Researcher: The target is pyridoxamine 5'-phosphate oxidase from Actinomycetes, possibly a single domain of it: MTTPSALPAEVTGVLDRYFTAELSTHARDHTPVTVPVAPLWLPERGQILVTTGIGVPHKAFRARRDPRVALLYSNPVASGLDDPPAVLVQGNASVSEIVTWDDELARQFHKVWTAQPKGVGADPITKRLFWWYYMRLEIHIRPVRIRWWPGRDMTAAPHEEVLL

The starting design is an 85-residue minibinder: HKSSAEVLEEHLREVVPILRELGIPEDSIRRVVEAIREADGYRVHAVLKDAFKAQGLDDPDAFEAAGIVLAYLGGRYAAKILASQ

Predicted structure:
């Protein structure tokens, strides 16, 4: 059980406002595979949600096989944050069966749509026409260790929070 | 100008030969068509996955193959609907 976190606002701001992060998982041969993902911070659970479509399931299967994963929050574009820290999350993943339009998935897509010029994809017609896109595997990442570098000064020792 | 029901029936007539070409058995094809009529994407995926497993794919490969086919059929249907407007 993870105790309620006292993570600094600058860290939770990154977790909450970044539209992309880099997810690292293990291939069958134990080499790292890193791909971009759209993270959603779930403060009520202390977890990060990532999803993938049913036609691109490999990142989910890698995380199901070996739950040890990492997320690097490297791209502040559209986040609205001024000089955010570099943030690295190491955690354990759990992977769902196929889901669609549950509350968390809806929250994740609504976040993505706020970055779109006019809410492309939010309308009922687009949801109906592209329903197959919203059939997803959910990857819930429970942080075990979070490190961050204020001012992105990677030559300094990071601040760290270990969650057991 | 076609109704949404006419577009769906045209789509289903095209789905059958596509699934035959992929080696999907006739009983599985009938179940896929029924699931599409009922808008049950979970059942479409499950039936396709089981059919691919019967062809010898392991579970992850069958899952992926079923997902790719489902996405392809969904995209074709969306294109038909948009073209009919």
């Amino acid at each position: 059980m993870t105790t309620p976190s006292a993570l600094p606002a600058e860290v939770t701001g990154v977790l909450d406002r970044y539209f992309t992060a880099e997810l690292s998982t293990h291939a069958r041969d134990h080499t790292p595979v890193t791909v971009p993902v759209a993270p959603l911070w779930l403060p009520e659970r202390g977890q990060i949600l990532v999803t993938t479509g049913i036609g691109v399931p490999h990142k989910a299967f890698r995380a199901r096989r070996d739950p040890r994963v990492a997320l690097l929050y490297s791209n502040p574009v559209a986040s609205g944050l001024d000089d955010p820290p570099a943030v690295l999350v190491q955690g354990n993943a759990s992977v769902s069966e196929i889901v669609t339009w549950d509350d968390e998935l809806a929250r994740q897509f609504h976040k993505v749509w706020t970055a779109q010029p006019k809410g492309v994809g939010a309308d009922p017609i687009t949801k109906r026409l592209f329903w197959w896109y919203y059939m997803r595997l959910e990857i819930h990442i429970r942080p075990v260790r979070i490190r961050w570098w204020p001012g992105r000064d990677m030559t300094a020792a990071p601040h760290e929070e270990v969650l057991l | 100008h076609k109704s949404s029901a006419e577009v769906l029936e045209e789509h289903l007539r095209e789905v059958v030969p596509i699934l035959r070409e992929l080696g999907i058995p006739e009983d599985s094809i009938r179940r896929v068509v029924e699931a599409i009529r009922e808008a049950d994407g979970y059942r479409v995926h499950a039936v396709l996955k089981d059919a691919f497993k019967a062809q010898g794919l392991d579970d992850p490969d069958a899952f992926e193959a079923a997902g790719i086919v489902l996405a392809y059929l969904g995209g074709r249907y969306a294109a038909k609907i948009l073209a009919s407007q």

What is the site like?

Modeller: The target's helices supply Pro57, His58, Phe61, Arg65 and a largely hydrophobic stretch from Arg128 to Trp132. Loops add Arg28, Ile54, Gly55, Ile98, Thr100 and Met135, and a strand adds Leu137. Nothing here is measured; structures and binding effects alike are computed.

Researcher: What does the binder replacement Pro60Glu do?

Modeller: Predicted affinity rises sharply, and this mutant becomes the incumbent, the design to build on and beat. The start cannot be placed reliably on the target. Now Glu60, in helix 4, forms salt bridges with target Arg28 and Arg65 and rests against Phe61. Charge pairing probably anchors the binder, and removing proline may also steady the helix.

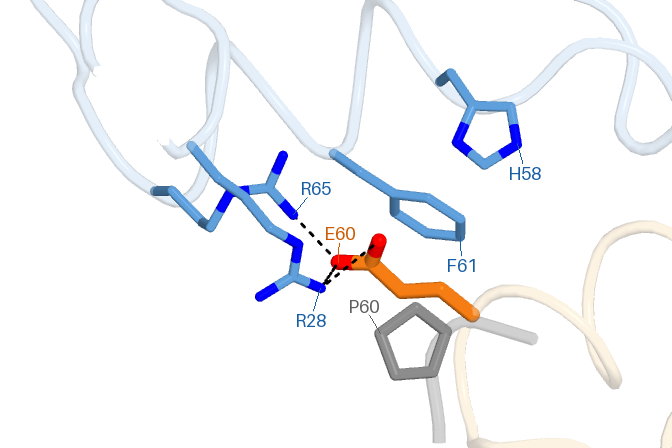
Pro60Glu with target Arg28, His58, Phe61 and Arg65, showing the old side chain in gray, the new in orange and target residues in blue. These views use one predicted model apiece and draw its polar contacts as dashes; the text counts only contacts that most of the models share.

Researcher: What about Gly41Ser with Gly74Glu?

Modeller: Predicted affinity falls, so neither is kept. In helix 3, Ser41 meets target Met135, which glycine only grazed. In helix 4, Gly74's backbone hydrogen bond to target Trp132 gives way to a glutamate lying against that residue and bonding to its backbone. A charge may be costly among these aromatic rings, but either replacement could be responsible.

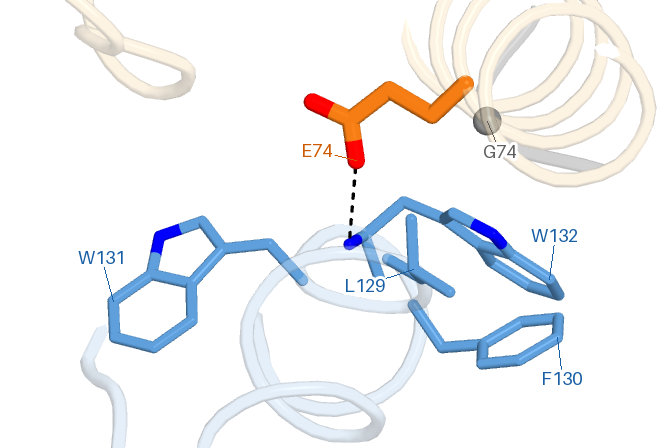
Gly74Glu with target Leu129, Phe130, Trp131 and Trp132.

Researcher: And Tyr42Val with Glu64Thr?

Modeller: Predicted affinity is about level, and the incumbent stays. Tyr42, in helix 3, lies against target Ile98 and Thr100 and hydrogen-bonds to the latter's backbone; valine hardly reaches them. Thr64, in helix 4, still touches target Pro57 but lacks glutamate's hydrogen bond to His58. Binder Gly74 also loses its bond, while Ala78 gains target Leu129. The contacts don't explain why these losses cost so little.

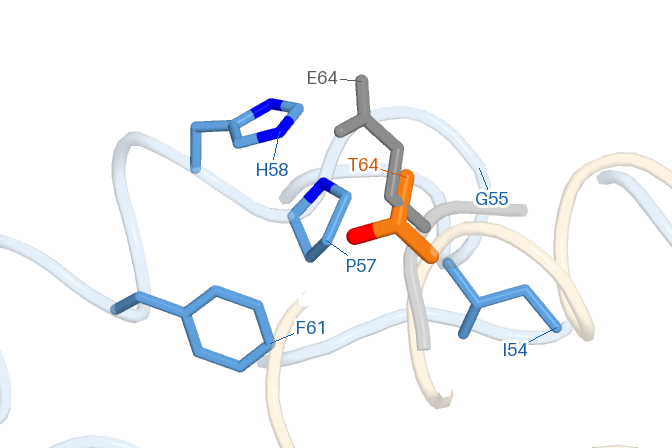
Glu64Thr with target Pro57, His58 and Phe61.

Researcher: How does Glu64Asp fare alone?

Modeller: Predicted affinity is far lower, so Glu64 remains. Aspartate keeps the charge and the contact with target Pro57 but, being a carbon shorter, misses the bond to His58. Binder Gly74's bond goes too. Reach may matter, yet the threonine mutant loses the same bonds without a net penalty, so they cannot be the whole explanation.

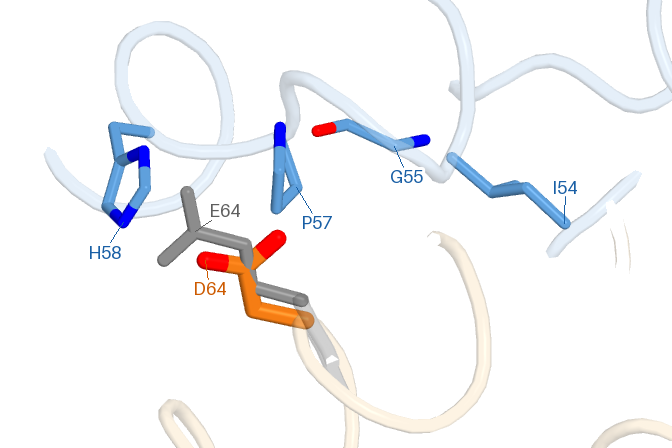
Glu64Asp with target Ile54, Gly55, Pro57 and His58.

Researcher: What happens with Gly41Ile and Tyr42Gly?

Modeller: Predicted affinity falls steeply, and both are dropped. Ile41 settles against target Trp131 and Met135, but Gly42 gives up Ile98 and Thr100. Binder Leu70 and Gly74 also lose their hold on target Trp132. Glycine plausibly leaves a gap and loosens helix 3, though the added bulk at 41 could contribute.

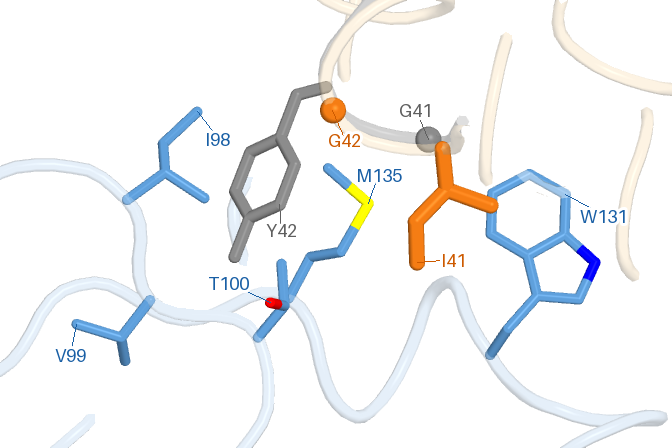
Gly41Ile and Tyr42Gly with target Ile98, Thr100, Trp131 and Met135.

Researcher: And Tyr42Leu with Ala78Met?

Modeller: Predicted affinity is higher, making this mutant the incumbent. Leu42 covers target Ile98 and Thr100 without tyrosine's hydrogen bond. In helix 4, Met78 reaches target Leu129 as well as Phe130, which alanine already touched. Binder Gly74's bond is lost. Nonpolar contact seems to outweigh those bonds, although neither replacement can take the credit alone.

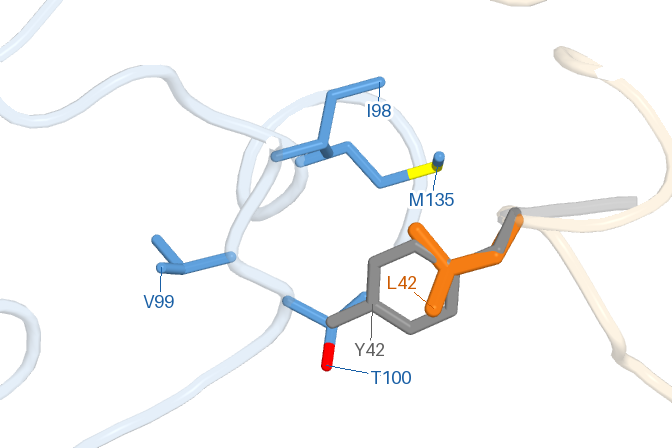
Tyr42Leu with target Ile98, Val99, Thr100 and Met135.

Researcher: What do Leu42Thr and Gly74Trp do?

Modeller: Predicted affinity is lower, and the incumbent holds. Trp74 leans on target Trp131 and Trp132, where glycine made scant contact. However, the smaller, more polar Thr42 leaves target Ile98 and only brushes Thr100, and binder Leu70 parts from target Ile54. The new ring may fail to repay those losses, or may itself displace the helix.

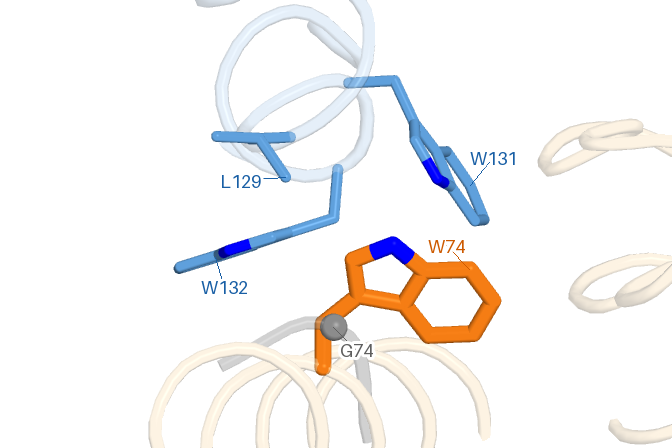
Gly74Trp with target Leu129, Trp131 and Trp132.

Researcher: How about Phe63Tyr?

Modeller: Predicted affinity falls, so phenylalanine stays. From helix 4, Phe63 occupies a hydrophobic pocket made of target Ile54, Pro57, Phe61, Ile98 and Leu137. Tyrosine keeps all but Ile54. Its hydroxyl probably suits this pocket poorly, since burying a polar group without a partner costs energy.

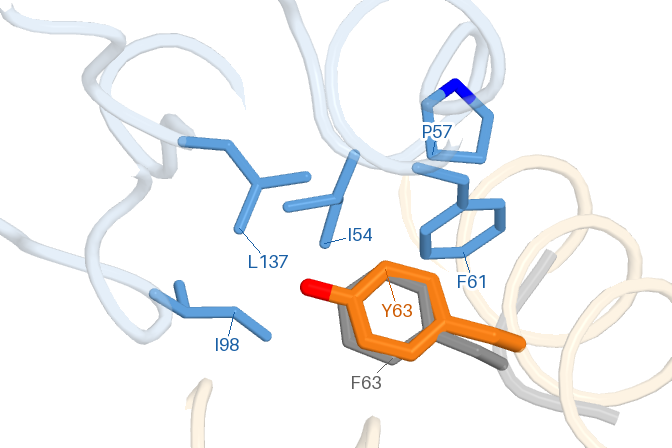
Phe63Tyr with target Ile54, Pro57, Phe61, Ile98 and Leu137.

Researcher: And Glu60Tyr?

Modeller: This mutant has much lower predicted affinity and is set aside. Tyrosine still touches target Phe61 but cannot form salt bridges with Arg28 and Arg65. Binder Gly74 regains its bond to target Trp132, which apparently does little to offset the missing charge.

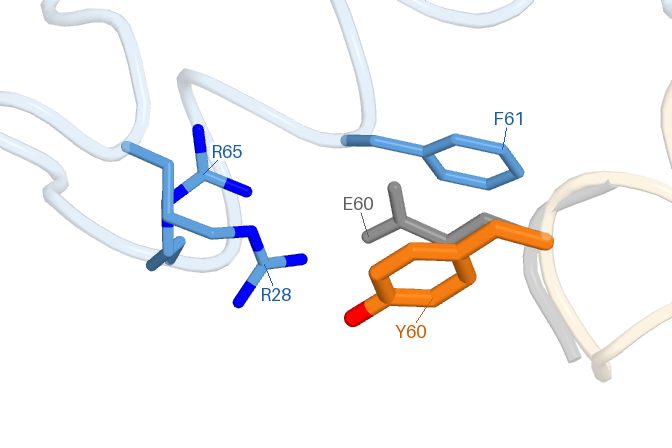
Glu60Tyr with target Arg28, Phe61 and Arg65.

Researcher: What comes of His45Met with Glu60Ile?

Modeller: Predicted affinity falls a long way, and neither is retained. Ile60 keeps target Phe61 but forfeits the salt bridges. Met45, in helix 3, keeps histidine's contact with target Ile98 but not Ile54. Its share is unclear, but Glu60Tyr suggests that losing the charge could be enough, even with binder Gly74's bond restored.

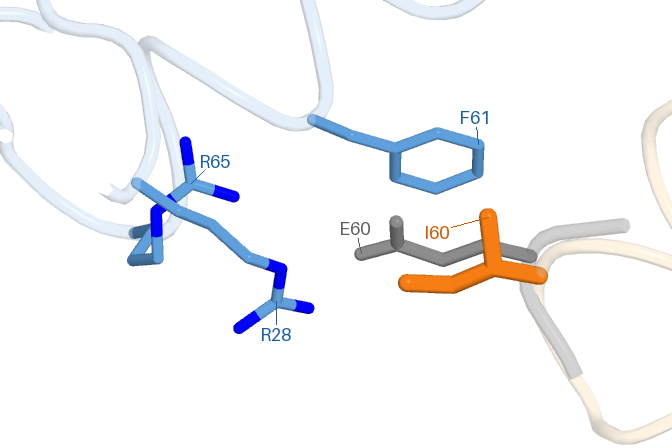
Glu60Ile with target Arg28, Phe61 and Arg65.

Researcher: What does Phe63Val do?

Modeller: Predicted affinity is far lower, leaving the incumbent in place. Of the target pocket's residues, valine reaches only Phe61, and binder His45 slips off target Ile54 too. Being hydrophobic seems insufficient here without the size to fill the space.

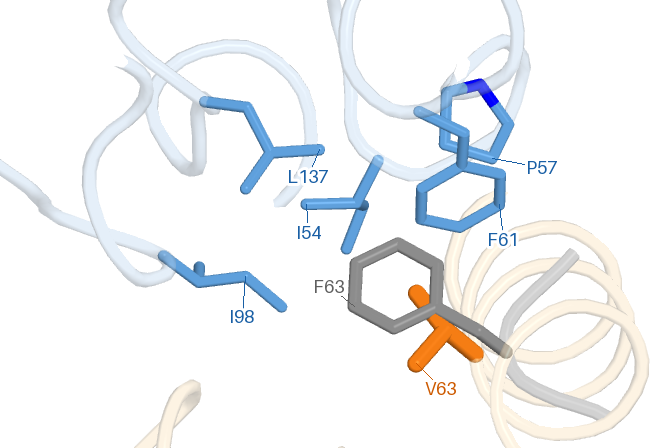
Phe63Val with target Ile54, Pro57, Phe61, Ile98 and Leu137.

Researcher: And Leu70Ile?

Modeller: Predicted affinity rises, and this mutant takes over as incumbent. Ile70, in helix 4, retains target Trp131, Trp132 and Met135 while releasing Ile54. Binder Ile36 now meets target Trp131, and binder Tyr77 meets target Leu129. Branching nearer the backbone may let the surrounding helices sit more snugly on this hydrophobic stretch.

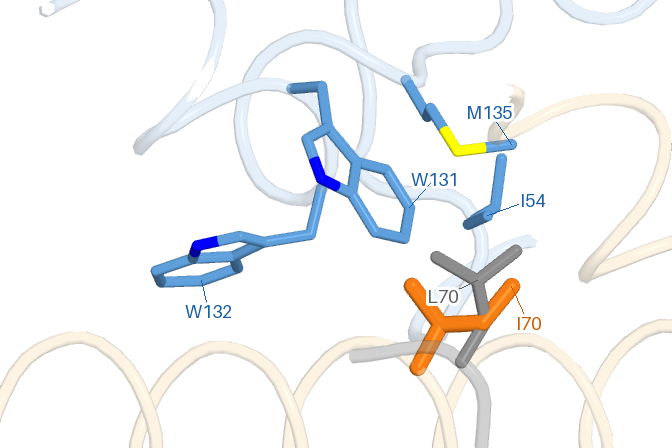
Leu70Ile with target Ile54, Trp131, Trp132 and Met135.

Researcher: How does Phe63Tyr fare alongside Glu64Gln?

Modeller: Predicted affinity is lower, so both are discarded. Tyr63 again misses target Ile54. Gln64 stays against target Pro57 and His58, but its hydrogen bond goes to Gly55's backbone instead of His58. Since tyrosine alone is unfavorable in the earlier design, glutamine's own effect is uncertain.

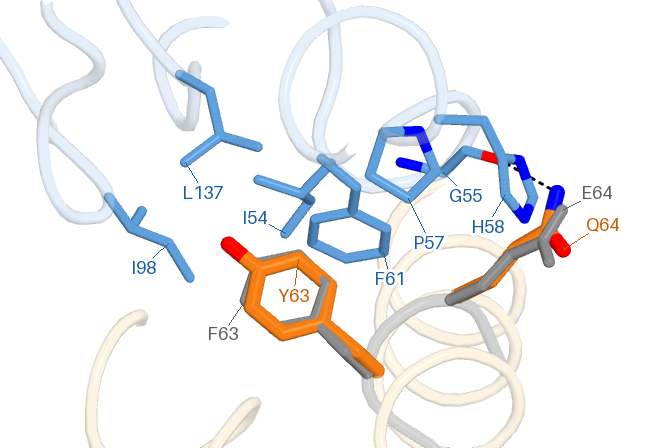
Phe63Tyr and Glu64Gln with target Ile54, Gly55, Pro57, His58 and Phe61.

Researcher: What about Ile81Val?

Modeller: Predicted affinity hardly moves, and Ile81 stays. Either side chain touches target Leu129 from late in helix 4, so the extra carbon looks dispensable. Binder Ile70, Ala71 and Tyr77 pick up target Ile54, Trp132 and Arg128, respectively, without evident benefit.

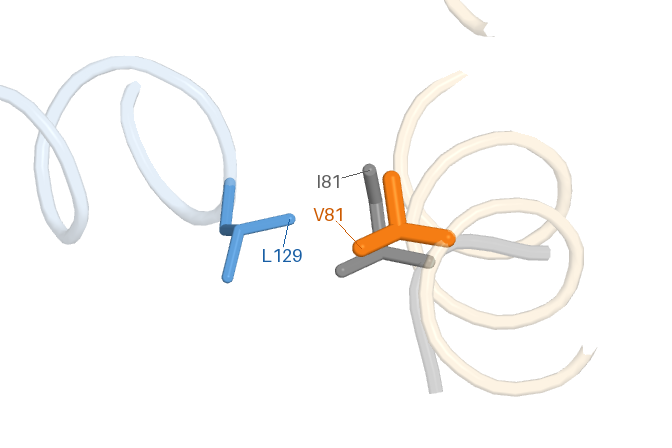
Ile81Val with target Leu129.

Researcher: And Ile70Val with Gly74Glu?

Modeller: Predicted affinity falls sharply, and neither carries forward. Val70 keeps target Trp131 and gains Ile54, but loses Trp132 and Met135. Glu74 touches these tryptophans and hydrogen-bonds to Trp131, while binder Ile36 and Tyr77 lose their contacts. Thinner packing and a partly buried charge are both plausible causes.

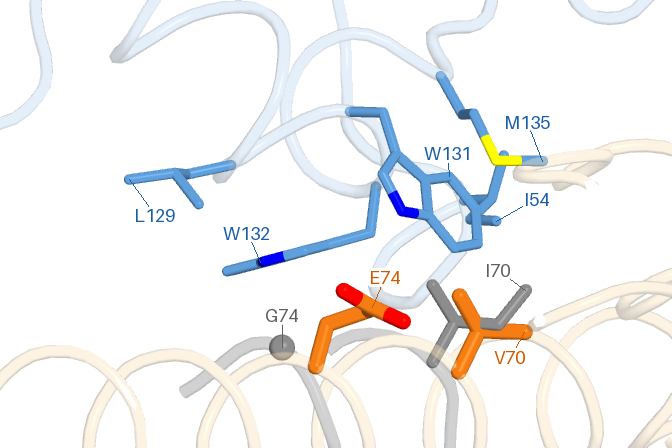
Ile70Val and Gly74Glu with target Ile54, Trp131, Trp132 and Met135.

Researcher: What does Val44Asp do?

Modeller: Predicted affinity is much lower, so valine remains. Val44, in helix 3, sits against target Trp131, whereas aspartate finds no lasting partner. Binder Ile36 also loses that tryptophan, and binder Leu42 leaves target Ile98 and Thr100. Binder Arg43 and Ile70 gain target Trp131 and Ile54, respectively, suggesting that the interface shifts to keep the charge in water.

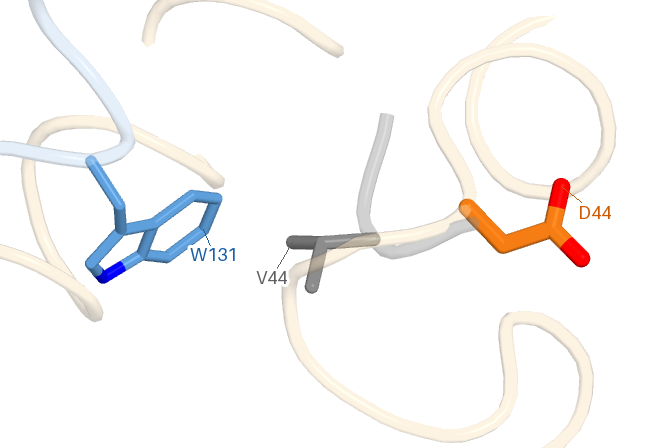
Val44Asp with target Trp131.

Researcher: Which design ranks highest overall?

Modeller: The one carrying Tyr42Leu, Pro60Glu, Leu70Ile and Ala78Met. Its predicted affinity is far higher than the start's, and its interface is modelled with confidence. Its sequence is: HKSSAEVLEEHLREVVPILRELGIPEDSIRRVVEAIREADGLRVHAVLKDAFKAQGLDDEDAFEAAGIVIAYLGGRYMAKILASQ

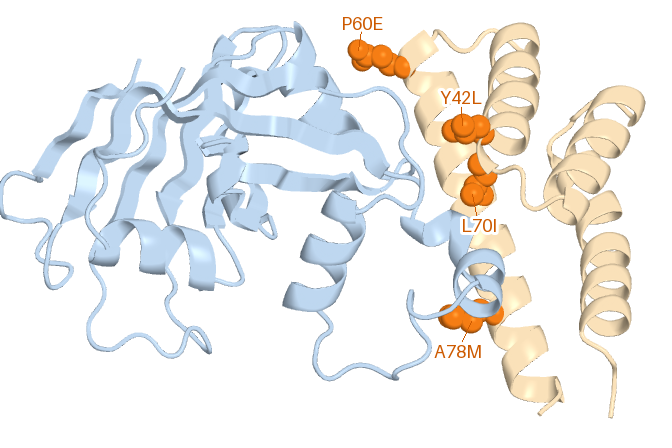
The final complex, with the target pale blue, the binder pale orange and side chains differing from the start as orange spheres.

Researcher: So what does this target want from a binder?

Modeller: The predictions favor glutamate at binder position 60, facing target Arg28 and Arg65, and phenylalanine at 63, filling the hydrophobic pocket. Glutamate suits 64, beside target His58, though threonine is tolerated in one pairing. Around target Trp131, they favor binder Ile70 and Val44, supported by Ile36. Binder Leu42, on target Ile98 and Thr100, is favored together with Met78, which ends up on target Phe130. Binder Tyr77 and either isoleucine or valine at 81 cover target Leu129.

They argue against losing the charge at binder position 60, shrinking 63 or giving it a hydroxyl, and placing aspartate at 44 or 64. Glutamate or tryptophan at 74, glycine or threonine at 42, and valine at 70 also look unpromising, though each appears only alongside another replacement.